# Substitutions in a minibinder against a cyanobacterial AAA ATPase

The target was an AAA ATPase from Cyanobacteriota.

Target sequence: MLIGPPASGKSTTAQELAAQLQALVLSTDVLREELWGDAAIQGPWPVLERVLHSRIQESVEAGRPVLIDATHARRRWRRRLIHASGLPAEVHWVGWWMQTPLSICLVWNRRRTRLVPEEVIRRFAATLSDPQASPTLSEGFAALHPLDPSRGGLQDQIRQALEGTALNQGTDDATTEA

Starting minibinder: MKIYKKGDVLYFIMDYKGIPVEFALLKSEDEEYWVIEDDFELDDDDANKAEDMFFMYVWEEFGINPYFF

Backbone model:
């Protein structure tokens, strides 16, 4: 699971994680484009969620790790996915928590084709910085890794996190989401 | 459902099992709607259900498809 504000580098991080883990990337934006012809169309969440759960189940049955690229700033949204009754019981959740500074998120957002209002980015960053709402292992994560794409050396940051965790478990990274 | 506006923000007050829940939508310069507030005195399961009901309501009643991030 990838976790971070809009424009925090989640999609770039997802590509690097997918390359190192040989994982399938499931992006909610890509699924929206497939279902409704436009990634900007929110659509009914229950329809999107059903497709997401089916794709996760297919990948787990194939023995392939899955990376979920979406914004999960609120703890209740992260827990909704982790504890979803439609998922196999053997699924182990790993959180990849973006540490990109807010000022960098705002700069990167201005370079995007689809502009997110800066007020939205500030609110999600504030939520993720709040000790009452920030990611914790007690939500159901098997591991939780901070990453900062703005610092450089993203490949090394990922490798160090995987060496500290995945080497002891081999193939346990069944699902990762943003 | 009660609806009021302050500047570019639309506020919706929905009744959920006798509890008022408030949603705030920011209208951007591009005429897009963004969720900026959804603070509820609900547990996680009820908050998720209330949110699902809200999105269905604004879609059906106003044709509004708000963005989340």
């Amino acid at each position: 699971m990838l976790i971070g504000p809009p424009a925090s580098g989640k999609s770039t991080t997802a590509q690097e994680l997918a390359a190192q883990l040989q994982a399938l990337v499931l992006s909610t934006d890509v699924l929206r484009e497939e279902l409704w012809g436009d990634a900007a169309i929110q659509g009914p969440w229950p329809v999107l969620e059903r497709v997401l759960h089916s794709r996760i189940q297919e990948s787990v049955e194939a023995g392939r790790p899955v990376l979920i690229d979406a914004t999960h700033a609120r703890r209740r949204w992260r827990r909704r996915l982790i504890h979803a009754s439609g998922l196999p019981a053997e699924v182990h959740w790993v959180g990849w928590w973006m540490q990109t500074p807010l000022s960098i998120c705002l700069v990167w957002n201005r370079r995007r084709t689809r502009l997110v209002p800066e007020e939205v980015i500030r609110r999600f960053a504030a939520t993720l910085s709040d000790p009452q709402a920030s990611p914790t292992l007690s939500e159901g994560f098997a591991a939780l890794h901070p990453l900062d794409p703005s610092r450089g050396g993203l490949q090394d940051q990922i490798r160090q996190a995987l060496e500290g965790t995945a080497l002891n478990q081999g193939t346990d990274d069944a699902t990762t989401e943003a | 459902m009660k609806i009021y506006k302050k500047g570019d923000v639309l506020y919706f007050i929905m009744d959920y099992k006798g509890i008022p829940v408030e949603f705030a939508l920011l209208k951007s310069e591009d005429e897009e709607y963004w969720v900026i507030e959804d603070d509820f005195e609900l547990d996680d399961d009820d908050a998720n259900k209330a949110e699902d009901m809200f999105f269905m309501y604004v879609w059906e009643e106003f044709g509004i498809n708000p963005y989340f991030f």

No experimental measurements were used; all structures and binding effects are computational predictions.

## The binder's helix and C-terminal loop

The first design changed Glu51 to Arg and Asp52 to Ser in the binder's helix, and was predicted to bind more weakly than the starting sequence. Together the substitutions removed negative charge and added positive charge. Neither sequence could be placed reliably on the target, so contacts offered no explanation.

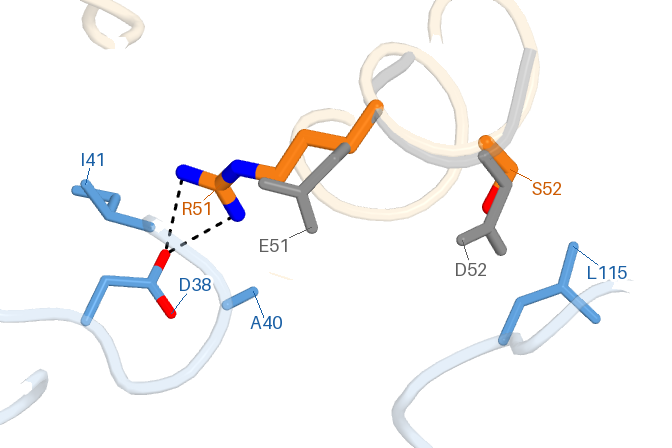
Glu51 to Arg and Asp52 to Ser near target Asp38, Ala40, Ile41 and Leu115, with the old binder laid onto the new pose, old side chains gray, new ones orange and target residues blue. In every panel, a dashed line is a polar contact in that particular model; only those that persist from model to model count as bonds in the text.

Asp52 to Met, combined with Phe68 to Ser in the C-terminal loop, left predicted binding about the same. The helix traded an acid for a hydrophobic side chain and the loop lost an aromatic ring, but the binding mode remained uncertain.

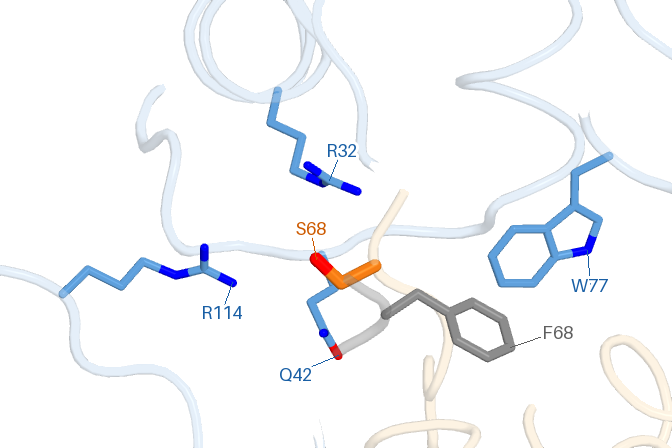
Phe68 to Ser, with target Arg32, Gln42, Trp77 and Arg114.

Tyr67 to Ser and Phe69 to Glu, both in that loop, also made no appreciable difference in silico. Contacts could now be assigned: Ser67 grazed target Gln42 and Arg114, while Glu69 lay against Ala70 but close to the target's Asp29. Repulsion between these acids may have offset any benefit. The starting sequence remained the reference.

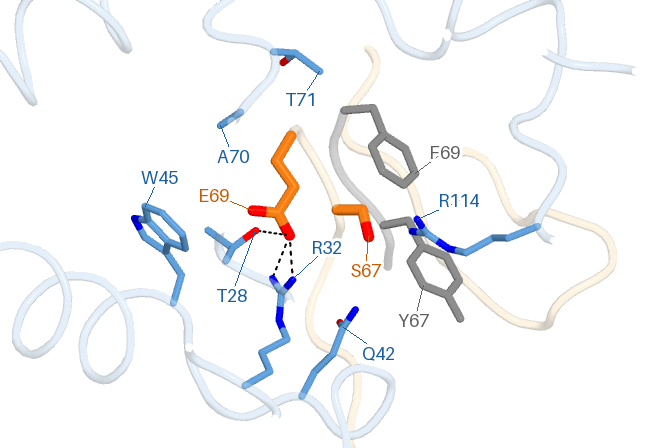
Phe69 to Glu and Tyr67 to Ser, with target Thr28, Arg32, Gln42, Trp45, Ala70, Thr71 and Arg114.

## The fourth strand and the adjoining helix

With Ile36 to Leu, in the binder's fourth strand, the design was expected to bind about as well as the reference. Leu36 rested on target Glu119, Val120 and Arg123, and its backbone hydrogen-bonded to Arg74. These contacts brought no evident advantage, and the substitution was not kept.

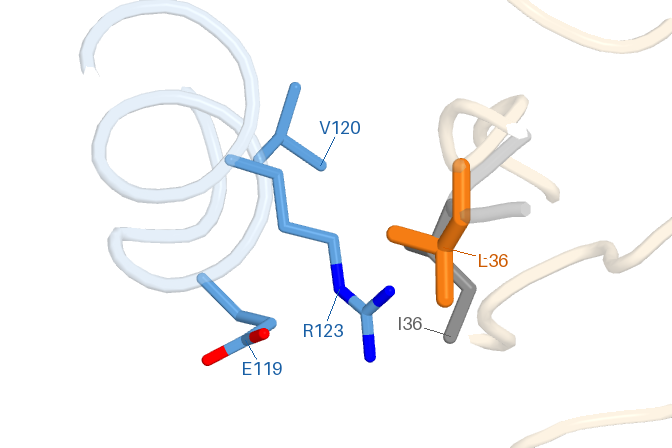
Ile36 to Leu, with target Glu119, Val120 and Arg123.

Ile36 to Val together with Asp38 to Glu, in the same strand, was predicted to bind more tightly and became the reference. Where the start had no well-defined pose, Val36 now formed a backbone hydrogen bond to target Arg123, and Glu38 lay along Arg74 in salt bridges with Arg74 and Arg76. Glutamate's extra methylene may have brought the charge within reach of these arginines, and valine suits a strand, but the contributions were not separated.

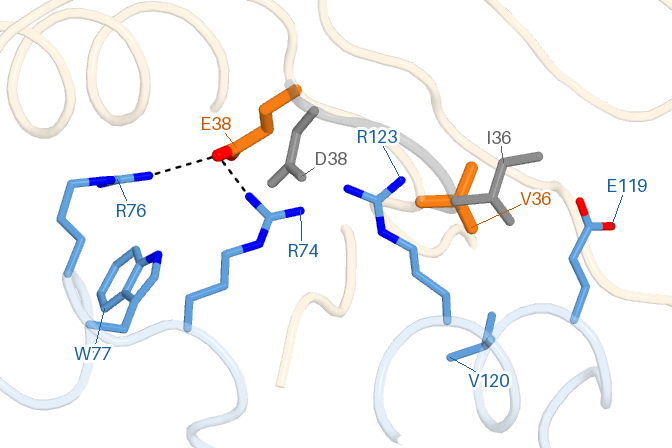
Asp38 to Glu and Ile36 to Val, with target Arg74, Arg76, Trp77, Glu119, Val120 and Arg123.

The neighboring substitution, Glu37 to Trp, was strongly disfavored by the calculation. Glu37 had made only marginal contact with target Arg74 and Arg123, yet with tryptophan the binder no longer had a reliable pose. The acid may have complemented this positive surface even at a distance, or the bulky indole may not have fitted.

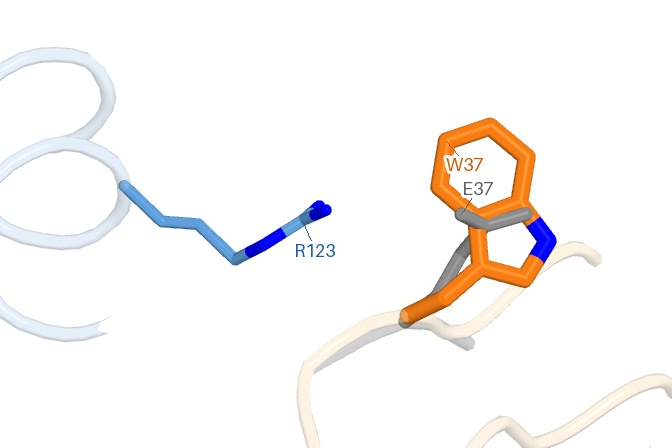
Glu37 to Trp, with target Arg123.

Ala47 to Met, in the helix, underperformed in silico. The alanine methyl had sat against target Arg76, and the methionine design could not be positioned with confidence. Room for a longer side chain there was probably limited.

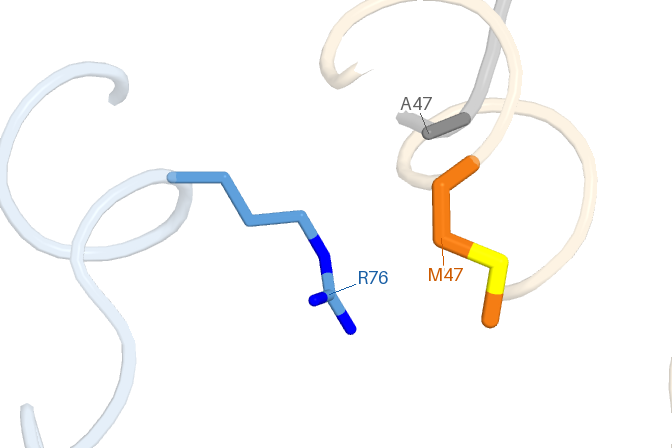
Ala47 to Met, with target Arg76.

A design carrying Val35 to Ala in the strand and Asn48 to Gln in the helix was predicted to bind much worse. Val35 had only brushed target Arg74, whereas Asn48 had hydrogen-bonded to Arg76 and lain against Arg76 and Arg80. The pose again became uncertain. Lengthening the amide could have spoiled its geometry, and alanine is a poorer strand former than valine, so either might have been responsible.

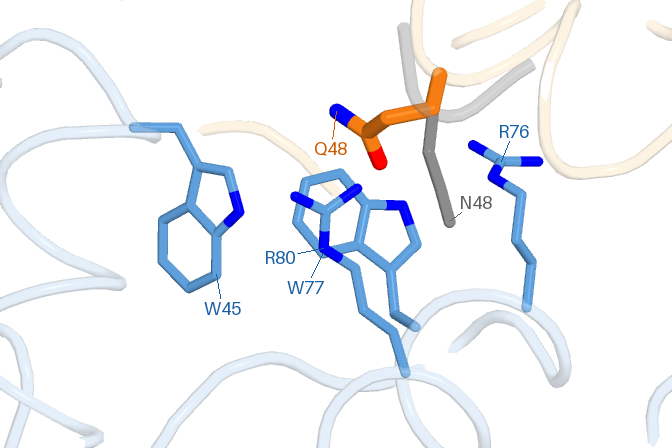
Asn48 to Gln, with target Trp45, Arg76, Trp77 and Arg80.

Val35 to Leu, paired with Phe40 to Ile in the loop after the strand, outperformed the reference in silico and replaced it. Instead of skimming target Arg74, position 35 now reached Trp77, whose indole is a natural partner for leucine. Ile40, like the phenylalanine, scarcely met Arg76. Elsewhere, binder Leu26 gained contact with target Val120, binder Trp34 met Phe124, and the Val36 backbone hydrogen-bonded to Arg74. The sheet seemed to sit more snugly, although neither substitution was tested alone.

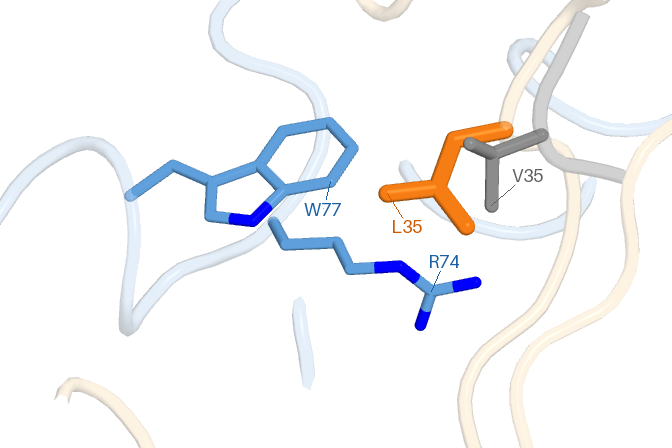
Val35 to Leu, with target Arg74 and Trp77.

## The C-terminal loop

Pro66 to Phe gave a design expected to be a weaker binder. The proline backbone had hydrogen-bonded to target Arg32; the phenylalanine leaned on Gln42 instead. Binder Trp59 and Tyr67 gained contacts with target Ile41 and Ala40, respectively, but Leu26 left target Pro117, Trp34 left Phe124 and Asn65 left Trp36. Proline's rigidity may have held the loop in a shape compatible with the rest of the interface.

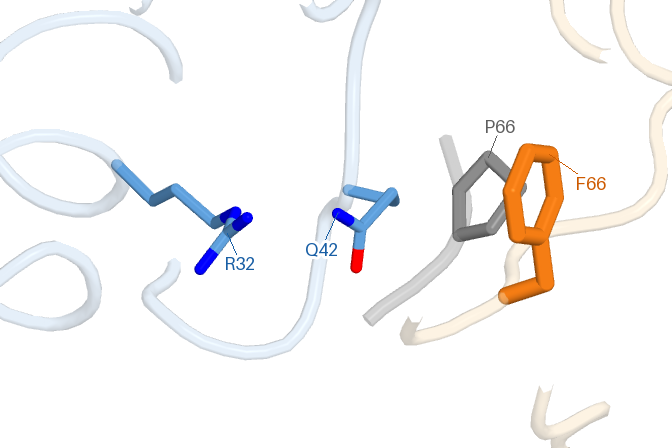
Pro66 to Phe, with target Arg32 and Gln42.

Phe69 to Gln, at the binder's C-terminus, was favored by the calculation and was carried forward. The ring had rested against target Thr28, Arg32 and Ala70. Glutamine kept the Ala70 contact, reached Trp45, and hydrogen-bonded to His72 and, through the backbone, to Thr28. A neutral polar side chain apparently suited this site, offering hydrogen bonds without the charge that Glu69 had earlier placed near target Asp29.

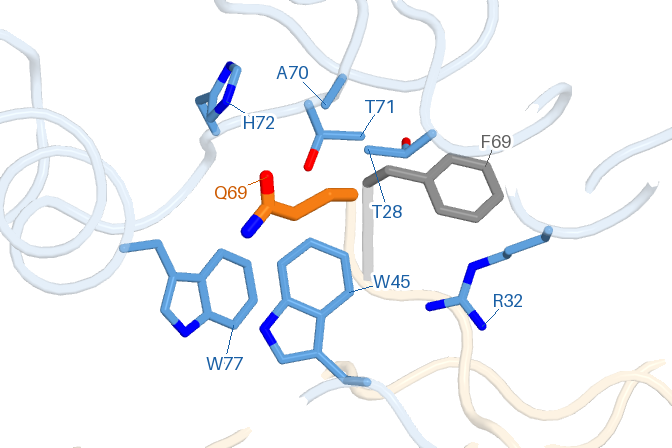
Phe69 to Gln, with target Thr28, Arg32, Trp45, Ala70, Thr71, His72 and Trp77.

## The hydrophobic patches and the target's arginines

After Trp34 to Arg, in the fourth strand, the design was predicted to bind far more weakly. Tryptophan had covered a hydrophobic patch formed by target Pro6, Val116, Val120 and Phe124. Arginine retained only Val120 and brought its positive charge near Arg114. Binder Met56 gained contact with target Pro46, but the Glu38 salt bridge to Arg74 and the Phe68 backbone hydrogen bond to Thr71 disappeared. Lost burial and charge repulsion probably both contributed.

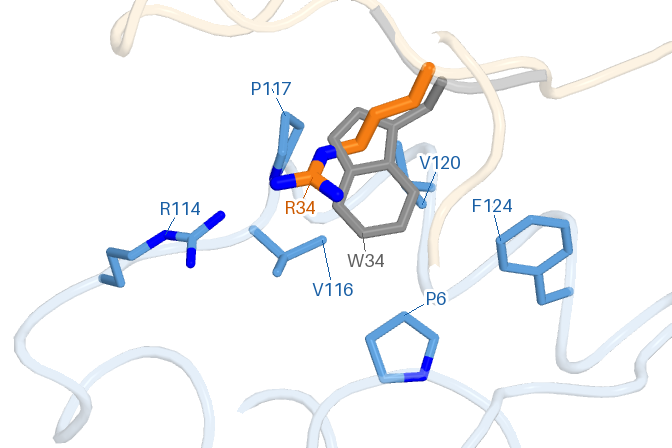
Trp34 to Arg, with target Pro6, Arg114, Val116, Pro117, Val120 and Phe124.

The calculation disfavored Leu35 to Phe in the strand combined with Asn48 to Asp in the helix. Phe35 still met target Trp77, and Asp48 replaced the asparagine's hydrogen bonds to Arg76 and Arg80 with salt bridges. However, binder Trp34 lost target Phe124, and Glu38 lost its pairing with Arg74. The larger ring may have displaced the strand, or the added acid may have drawn the arginines into a different arrangement. Added charge pairs thus did not ensure better predicted binding.

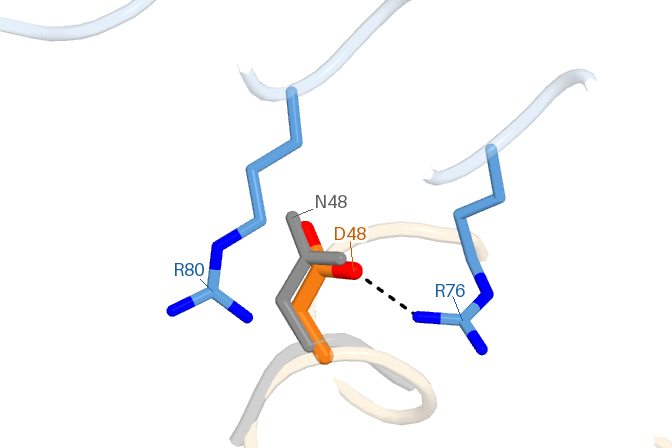
Asn48 to Asp, with target Arg76 and Arg80.

Ala47 to Asn with Asp52 to Ser, both in the helix, was expected to be a much weaker binder. Asn47 stayed against target Arg76, but Ser52 had no persistent partner, whereas the aspartate had touched Pro46 and formed a salt bridge with Arg80. Binder Glu38 shifted from its Arg74 salt bridge toward Trp77, Asn48 gained a hydrogen bond to Arg80, and Asp44 left Arg76. Loss of the acid was a plausible cause in this pose, although its earlier replacement had made no difference in one design lacking a defined pose. Crowding at position 47 could also have contributed.

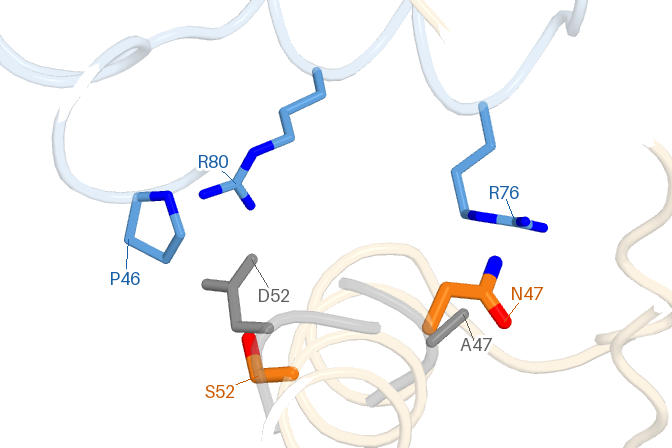
Ala47 to Asn and Asp52 to Ser, with target Pro46, Arg76 and Arg80.

Phe55 to Leu, further along the helix, was predicted to bind about as tightly as the reference and was not adopted. Both side chains lay against target Trp45 and Pro46, suggesting that hydrophobic bulk mattered more than aromaticity. Binder Asn48 gained packing with target Arg76, while Leu35 lost Trp77 and Asn65 lost Pro44.

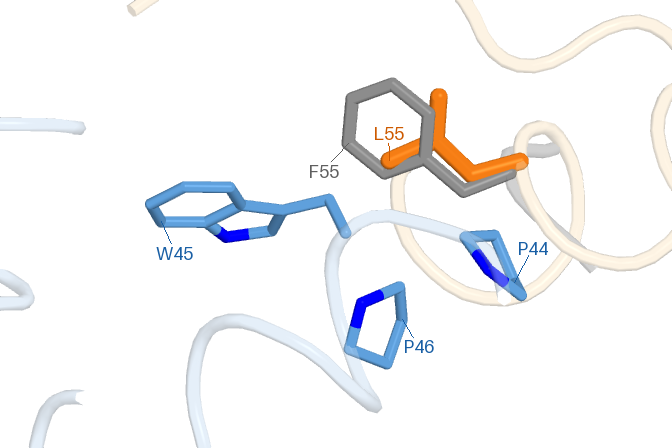
Phe55 to Leu, with target Pro44, Trp45 and Pro46.

## The complete interface

The best design overall carried Val35 to Leu, Ile36 to Val, Asp38 to Glu, Phe40 to Ile and Phe69 to Gln. It was predicted to bind far better than the start, with a confidently modelled interface.

Final minibinder: MKIYKKGDVLYFIMDYKGIPVEFALLKSEDEEYWLVEEDIELDDDDANKAEDMFFMYVWEEFGINPYFQ

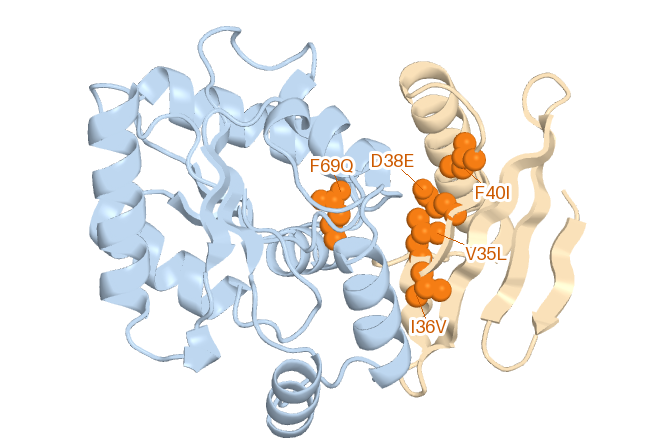
The final complex, with the target pale blue, the binder pale orange and side chains that differ from the start as orange spheres.

The predictions favored hydrophobic anchors set among acidic side chains. On the binder's sheet, they preferred a large aromatic, Trp34, over the target's Pro6, Val116, Val120 and Phe124, supported by aliphatic Leu26 and Val36 at Val120 and by Leu35 at Trp77. On the helix, either phenylalanine or leucine at position 55 served to cover target Trp45 and Pro46, with Met56 and Trp59 against Pro44.

The target's arginines were matched by binder acids: Glu32 with Arg114, Glu37 with Arg123, Glu38 with Arg74 and Arg76, Asp44 with Arg79, Glu51 with Arg76, and Asp52 with Arg80. Not all were tested individually. Beside Arg76, the calculations favored keeping a small Ala47 and a short, neutral Asn48, although the evidence for Asn48 came from paired substitutions. In the C-terminal loop, they favored Pro66 at target Arg32 and a neutral hydrogen-bonding Gln69 at Thr28 and His72, with Phe68 lying against Trp45 and Trp77.

The predictions argued against positive charge at binder position 34, bulky replacements at 37, 47 or 66, and, less directly, stripping acids from the helix or placing one near target Asp29. New local contacts were a poor trade when they came with the loss of the Trp34 contact with target Phe124 or the Glu38 salt bridge to target Arg74.